Changing a nanobody against a DUF6894 domain protein

The target was a DUF6894 domain-containing protein from Methylobacterium soli.

Target sequence: MPRYTFTVVFGTEAVEQPFVRSLGDADAAWQAARVMIRELMTATADARLISAAMIVTDAAGEIVFELPFAEVMT

Starting nanobody, numbered sequentially along the chain: DVQLVESGGGSVQAGGSLRLSCAASGRTSDILKTAWFRQAPGKEREFVVAIVPMIGSISYADSVKGRFTISVDNAKDTVYLQMNSLKPEDTAVYYCAAELVQLDPDDERDYWGLGTQVTVSS

Every structure and binding outcome here was computed, and none came from an experiment.

The first design made the binder changes Leu32→Phe/Arg109→Met. Leu32, in CDR1, lay against target Glu39 and Leu40, and Arg109, in CDR3, formed a salt bridge with Glu39. The variant was predicted to bind more weakly than the start, which remained the running best. Phe32 also reached target Met36, but Met109 found no steady partner, and binder Lys33 lost its hydrogen bond to the backbone of target Ala43. Either the bulkier ring or the missing charge could have been responsible.

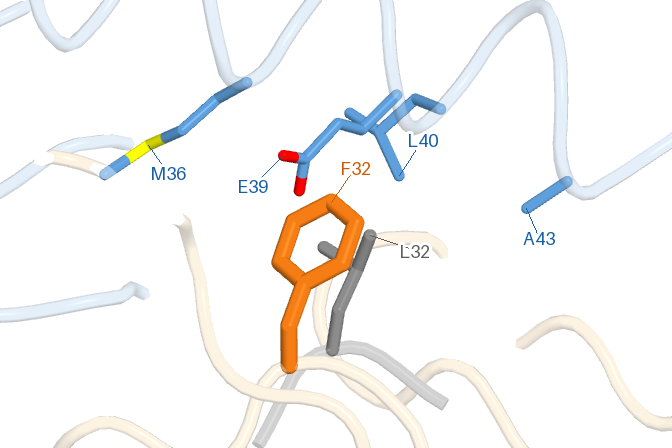
Leu32→Phe beside target Met36, Glu39, Leu40 and Ala43, with the old side chain gray, the new one orange and target residues blue. These views use one predicted model apiece and draw its polar contacts as dashes; some don't hold up in repeat predictions, and the text doesn't count them.

Ser29→Glu changed a CDR1 residue that only brushed target Phe19 and Val20. Predicted affinity increased, and this design became the running best. Glu29 merely grazed Phe19, so the contacts did not explain the gain.

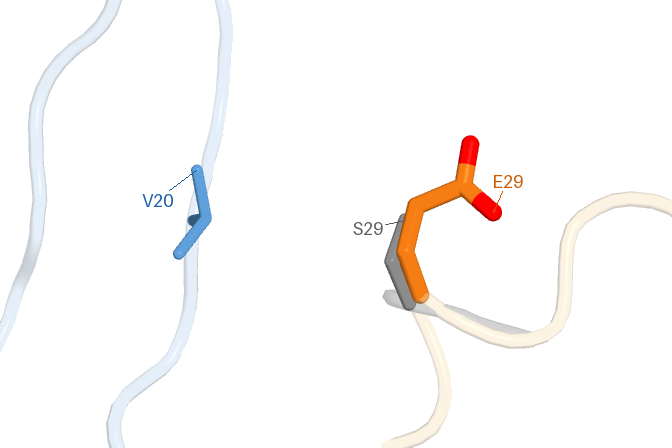
Ser29→Glu near target Val20.

Next came Ile31→Val/Pro53→Gly. Ile31 skimmed target Phe19, while Pro53, in CDR2, rested on target Gln17. The model expected binding to fall, and the pair was dropped. Val31 remained peripheral, Gly53 scarcely reached Gln17, and binder Ile55 lost contact with target Leu40 and Thr44. Trading rigid proline for flexible glycine may have loosened the loop, though neither change was tried alone.

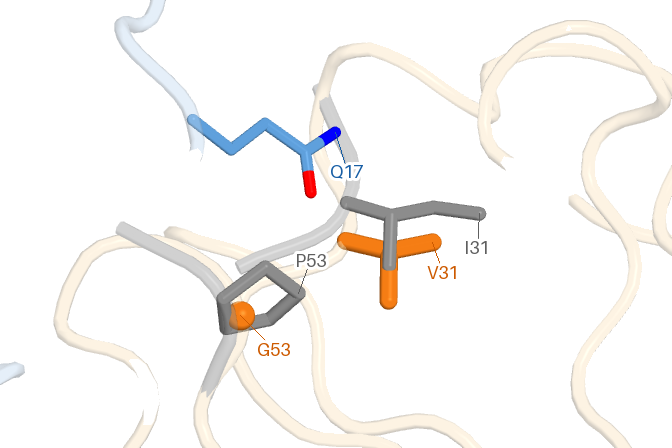
Ile31→Val/Pro53→Gly with target Gln17.

Glu99→Arg reversed the charge of a CDR3 residue that had no steady contact with the target. The binder was now predicted to bind less readily, so Glu99 stayed. Arg99 found no partner either, and the contacts offered no explanation.

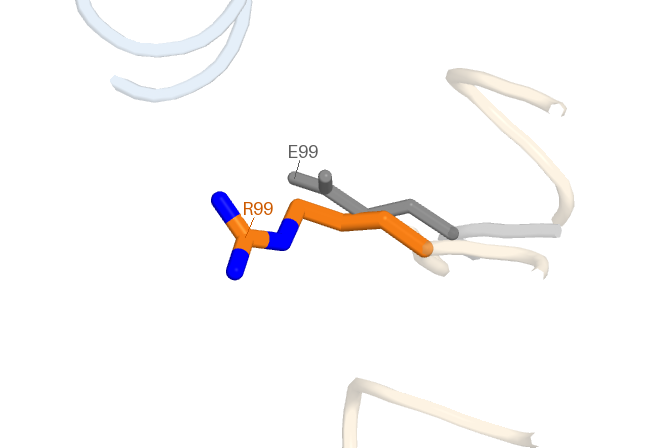
Glu99→Arg, with no target residue close enough to be drawn.

In Ser59→Thr/Val101→Ala, the original serine lightly touched target Thr44, and the CDR3 valine sat against target Phe19 and Met36. This variant was expected to show weaker binding than the running best and was set aside. Thr59 stayed marginal, while Ala101 kept Phe19 but lost Met36. Reduced hydrophobic contact was a plausible cause, though the threonine might have contributed.

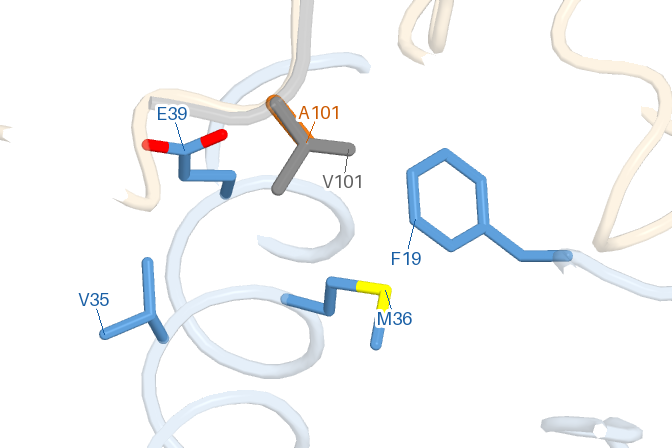
Val101→Ala among target Phe19, Val35, Met36 and Glu39.

Pro53→Leu/Val101→Arg replaced the proline on target Gln17 and the valine on target Phe19 and Met36. Computed affinity decreased sharply, and neither change was kept. Leu53 hardly met Gln17, Arg101 retained only Phe19, and binder Leu32 shifted from target Glu39 and Leu40 to Ala43. A long charged side chain on a hydrophobic patch, the loss of proline's constraint, or both may have disturbed the fit.

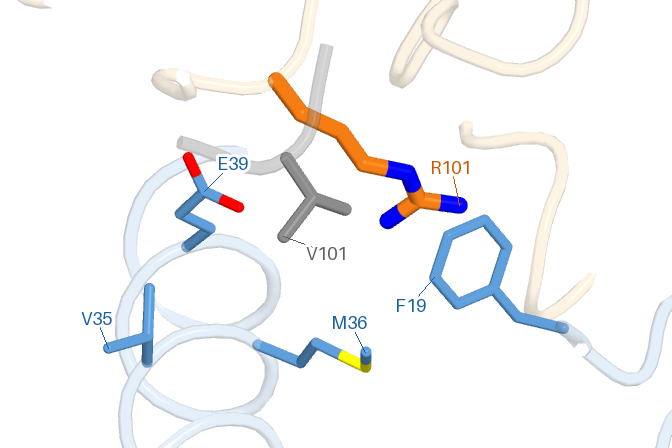
Val101→Arg among target Phe19, Val35, Met36 and Glu39.

Ile55→Val shortened a CDR2 side chain nestled among target Val8, Phe10, Leu40, Thr44 and Leu49, at a position whose backbone hydrogen-bonded to target Arg48. The model expected binding to rise, and Val55 joined Glu29 in the running best. Valine kept Leu40, Leu49 and the hydrogen bond, and touched Asp46 while giving up the other contacts. Binder Val52 and Ser57 now settled against target Ala43 and Thr44, respectively. A slightly smaller hydrophobic residue may have let the whole loop seat better.

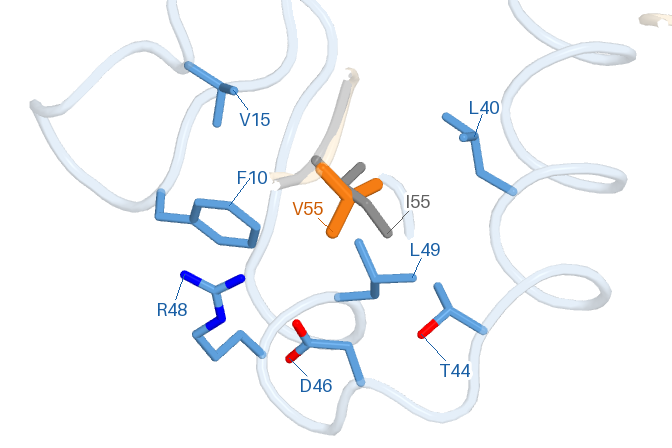
Ile55→Val surrounded by target Phe10, Val15, Leu40, Thr44, Asp46, Arg48 and Leu49.

Glu99→Arg was then tried on this new background, where the glutamate still lacked a steady target contact. The resulting binder was predicted to engage the target less readily and was discarded. Arg99 again had no partner, although binder Val101 gained contact with target Met36. The repeated result suggested an indirect role for position 99, perhaps in shaping CDR3.

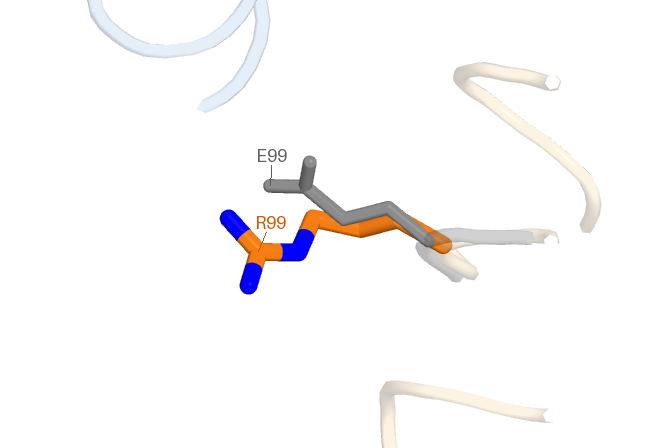
Glu99→Arg, with no target residue within drawing range.

Asp30→Tyr/Leu32→Ser altered CDR1, where Asp30 formed a salt bridge with target Arg21 and Leu32 now lay against target Phe19, Glu39 and Leu40. The variant was predicted to show far weaker binding, leaving the running best unchanged. The model could not place it on the target with confidence, so no new contacts could be read. Removing a charge pair and a hydrophobic side chain together probably cost too much.

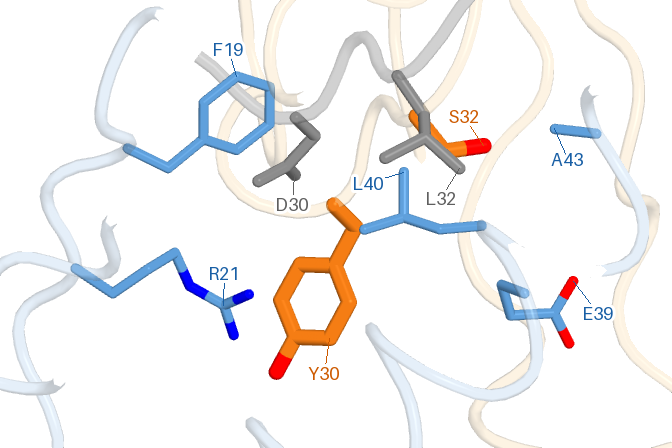
Asp30→Tyr/Leu32→Ser with target Phe19, Arg21, Glu39, Leu40 and Ala43.

Arg109→Val replaced the arginine that leaned on target Glu39 and formed a salt bridge with it. Predicted affinity decreased, and the arginine was retained. Val109 made no steady target contact, and binder Val55 lost its touch on target Asp46. As this change came alone, it suggested that the charge pair was useful, at least on this background.

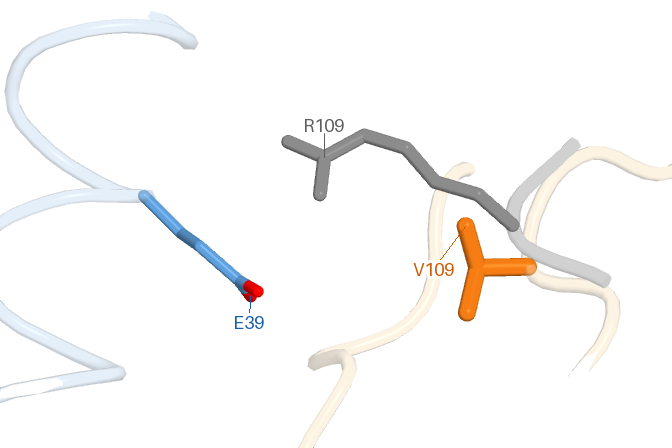
Arg109→Val beside target Glu39.

Ile31→Trp put a large aromatic residue where isoleucine had only skimmed target Phe19. The model expected binding to fall, so Ile31 stayed. Trp31 engaged Phe19 no more than isoleucine had, while binder Leu32 picked up target Ala43. The extra bulk bought no contact of its own, but the reason for the loss was unclear.

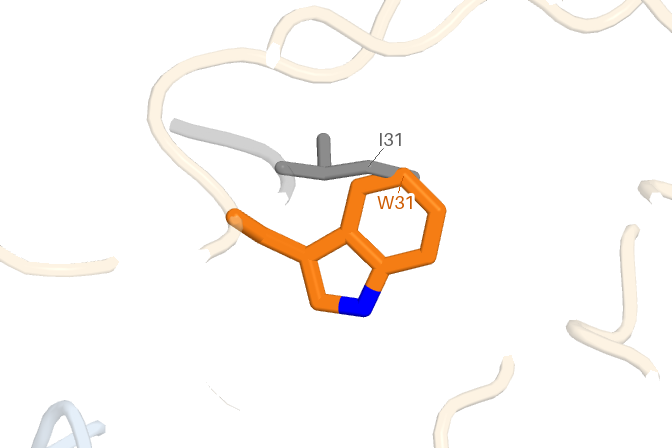
Ile31→Trp, with no target residue near enough to be shown.

Leu32→His/Met54→Glu changed the leucine on target Phe19, Glu39 and Leu40, along with a CDR2 methionine lodged among target Phe6, Val8, Phe19 and Leu40. The binder was now expected to bind far less readily, and the pair was rejected. No reliable binding arrangement emerged. Burying a carboxylate among nonpolar groups is costly because it must shed water without gaining a partner. That was a likely problem for Glu54, though the more polar His32 could have shared the blame.

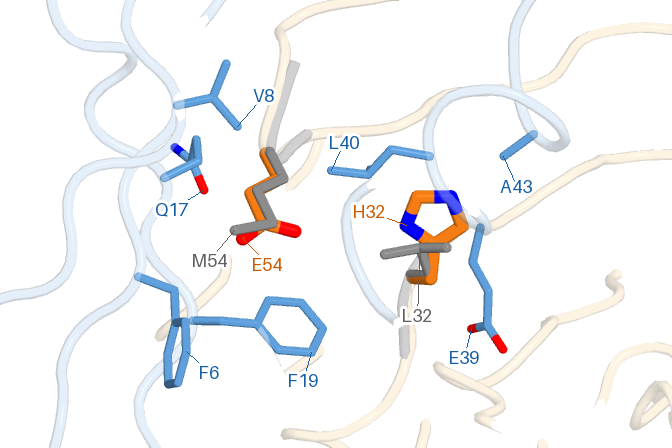
Leu32→His/Met54→Glu laid onto the earlier design's pose, with target Phe6, Val8, Gln17, Phe19, Glu39, Leu40 and Ala43.

Ser57→Asp added a negative charge to a CDR2 position that touched target Thr44 and hydrogen-bonded to it. The variant was predicted to bind more weakly than the running best and was not kept. Asp57 preserved both interactions but sat close to target Asp46. Repulsion between the carboxylates probably outweighed the benefit of the hydrogen bond.

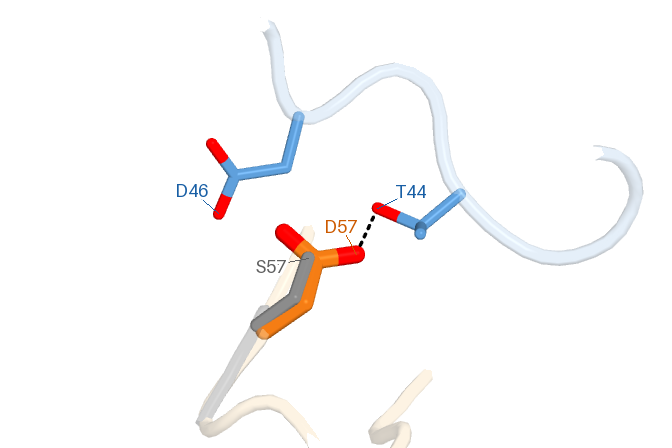
Ser57→Asp near target Thr44 and Asp46.

Val55→Tyr enlarged the residue that fitted against target Leu40, Asp46 and Leu49 and made a backbone hydrogen bond to Arg48. Computed affinity decreased steeply, and Val55 stayed. The model found no trustworthy placement for this binder. Together with the earlier preference for valine over isoleucine, this pointed to a pocket with little spare room.

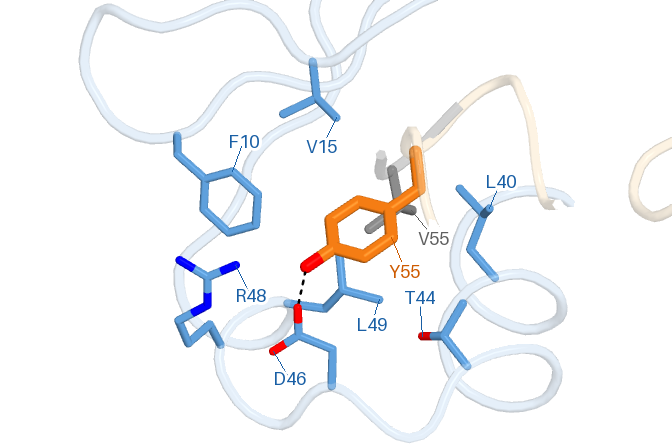
Val55→Tyr surrounded by target Phe10, Val15, Leu40, Thr44, Asp46, Arg48 and Leu49.

Gly56→Ala/Val101→Leu enlarged a CDR2 glycine that grazed target Val15 and Arg48, and a valine that by now rested only on target Phe19. The model expected binding to rise, and both changes entered the running best. Ala56 pressed against Val15 and made a backbone hydrogen bond to Arg48, while Leu101 spanned Phe19, Met36 and Glu39. Binder Val55 traded target Asp46 for Val8. Modest nonpolar additions seemed to fill available space, although the credit could not be divided between them.

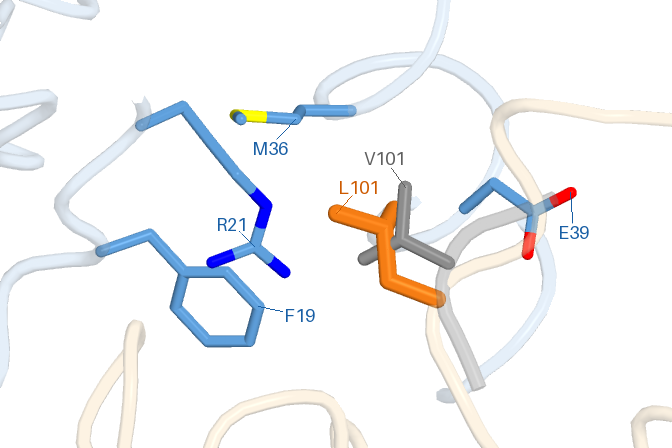
Val101→Leu among target Phe19, Arg21, Met36 and Glu39.

Leu101→Val/Arg109→Pro restored the valine in place of the leucine on target Phe19, Met36 and Glu39, and replaced the arginine paired with Glu39. The binder was predicted to bind about as readily as before, and the running best stood. Val101 touched only Phe19, and Pro109 had no steady partner. These losses did not explain the tie, which showed that neither Leu101 nor the salt bridge was indispensable in the model. Ala56 may have carried much of the preceding gain, or proline may have compensated by stiffening CDR3.

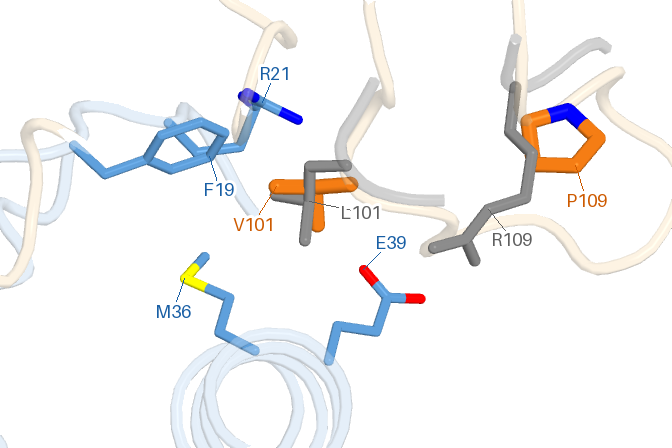
Leu101→Val/Arg109→Pro with target Phe19, Arg21, Met36 and Glu39.

Ser59→Asn lengthened a residue that had only light contact with target Thr44. The variant was expected to show binding on par with the running best, which kept its serine. Asn59 gained a hydrogen bond to Thr44. At the edge of an interface, such a bond may simply replace one to water and bring little net benefit.

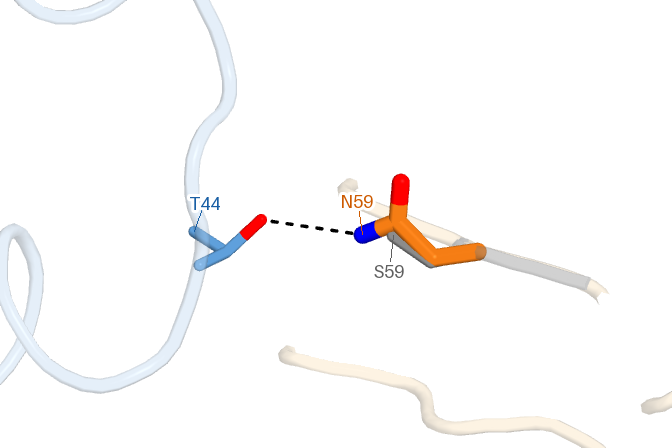
Ser59→Asn beside target Thr44.

Pro53→Ile exchanged the proline resting on target Gln17 for a branched side chain. Predicted affinity decreased, so the proline stayed. Ile53 still met Gln17, but binder Ala56 lost contact with target Val15. Every design that replaced Pro53 had fared worse, consistent with the ring holding CDR2 in a useful shape.

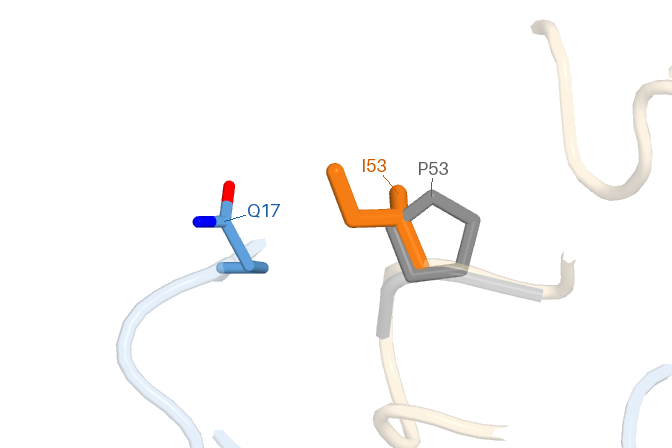
Pro53→Ile beside target Gln17.

Leu32→Ile rearranged the branching of the side chain lying against target Phe19, Glu39 and Leu40. The model expected binding to hold, and Leu32 was retained. Ile32 kept Phe19 and Glu39 but lost Leu40. Similar size and hydrophobicity apparently mattered more here than the exact contacts.

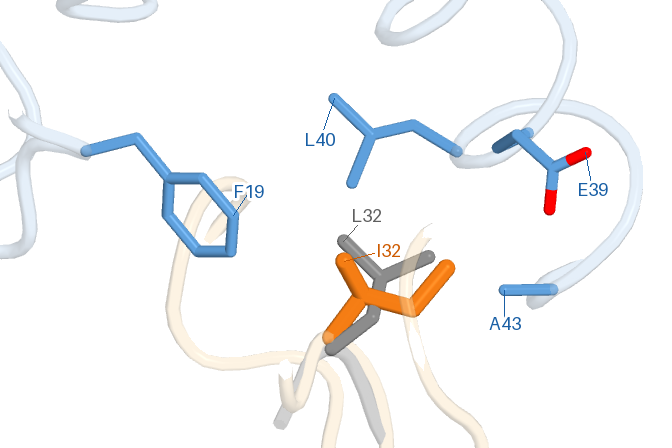
Leu32→Ile among target Phe19, Glu39, Leu40 and Ala43.

The best design overall carried Ser29→Glu/Ile55→Val/Gly56→Ala/Val101→Leu. It was predicted to bind far better than the starting nanobody, and its interface was modelled with confidence.

Final sequence: DVQLVESGGGSVQAGGSLRLSCAASGRTEDILKTAWFRQAPGKEREFVVAIVPMVASISYADSVKGRFTISVDNAKDTVYLQMNSLKPEDTAVYYCAAELLQLDPDDERDYWGLGTQVTVSS

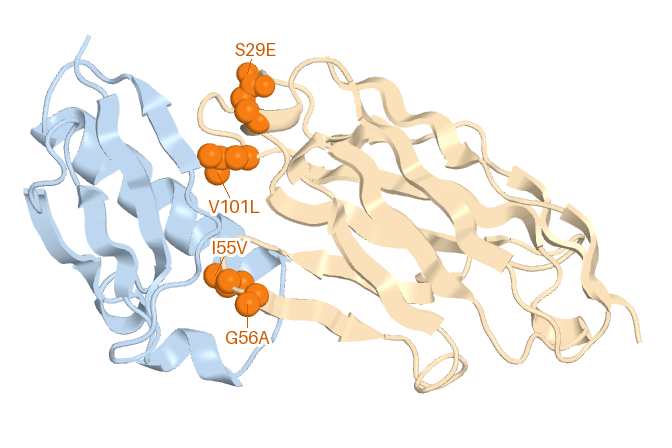
The final complex, with the target pale blue, the binder pale orange and the side chains that differ from the start as orange spheres.

Against this target, the predictions favored closely fitted nonpolar side chains, centered on CDR2. Binder Met54 sat among target Phe6, Val8, Phe19 and Leu40. Position 55 suited a small branched residue against target Val8, Leu40 and Leu49, and Ala56 covered target Val15, with the backbone at both positions hydrogen-bonding to target Arg48. Proline was preferred at 53. In the other loops, binder position 32 accepted leucine or isoleucine and 101 accepted leucine or valine, both beside target Phe19. Binder Leu103, never varied, covered target Ala32 and Val35.

Around this core, the favored design paired binder Asp30 with target Arg21 and binder Arg109 with target Glu39, though the latter pairing was not essential. Neutral Ser57 suited target Thr44, and binder Lys33 and Asn74, both untested, hydrogen-bonded to target Ala43 and Gln17. Glutamate was favored at binder positions 29 and 99 for reasons the contacts did not reveal, even though Glu99 ended up near the like charge of target Glu39.

The predictions argued against a bulky ring at binder position 55, an acid at 57, tryptophan at 31, arginine at 99 and replacement of Pro53. They also disfavored polar or charged residues at 32, 54 and 101, although that evidence came only from paired changes.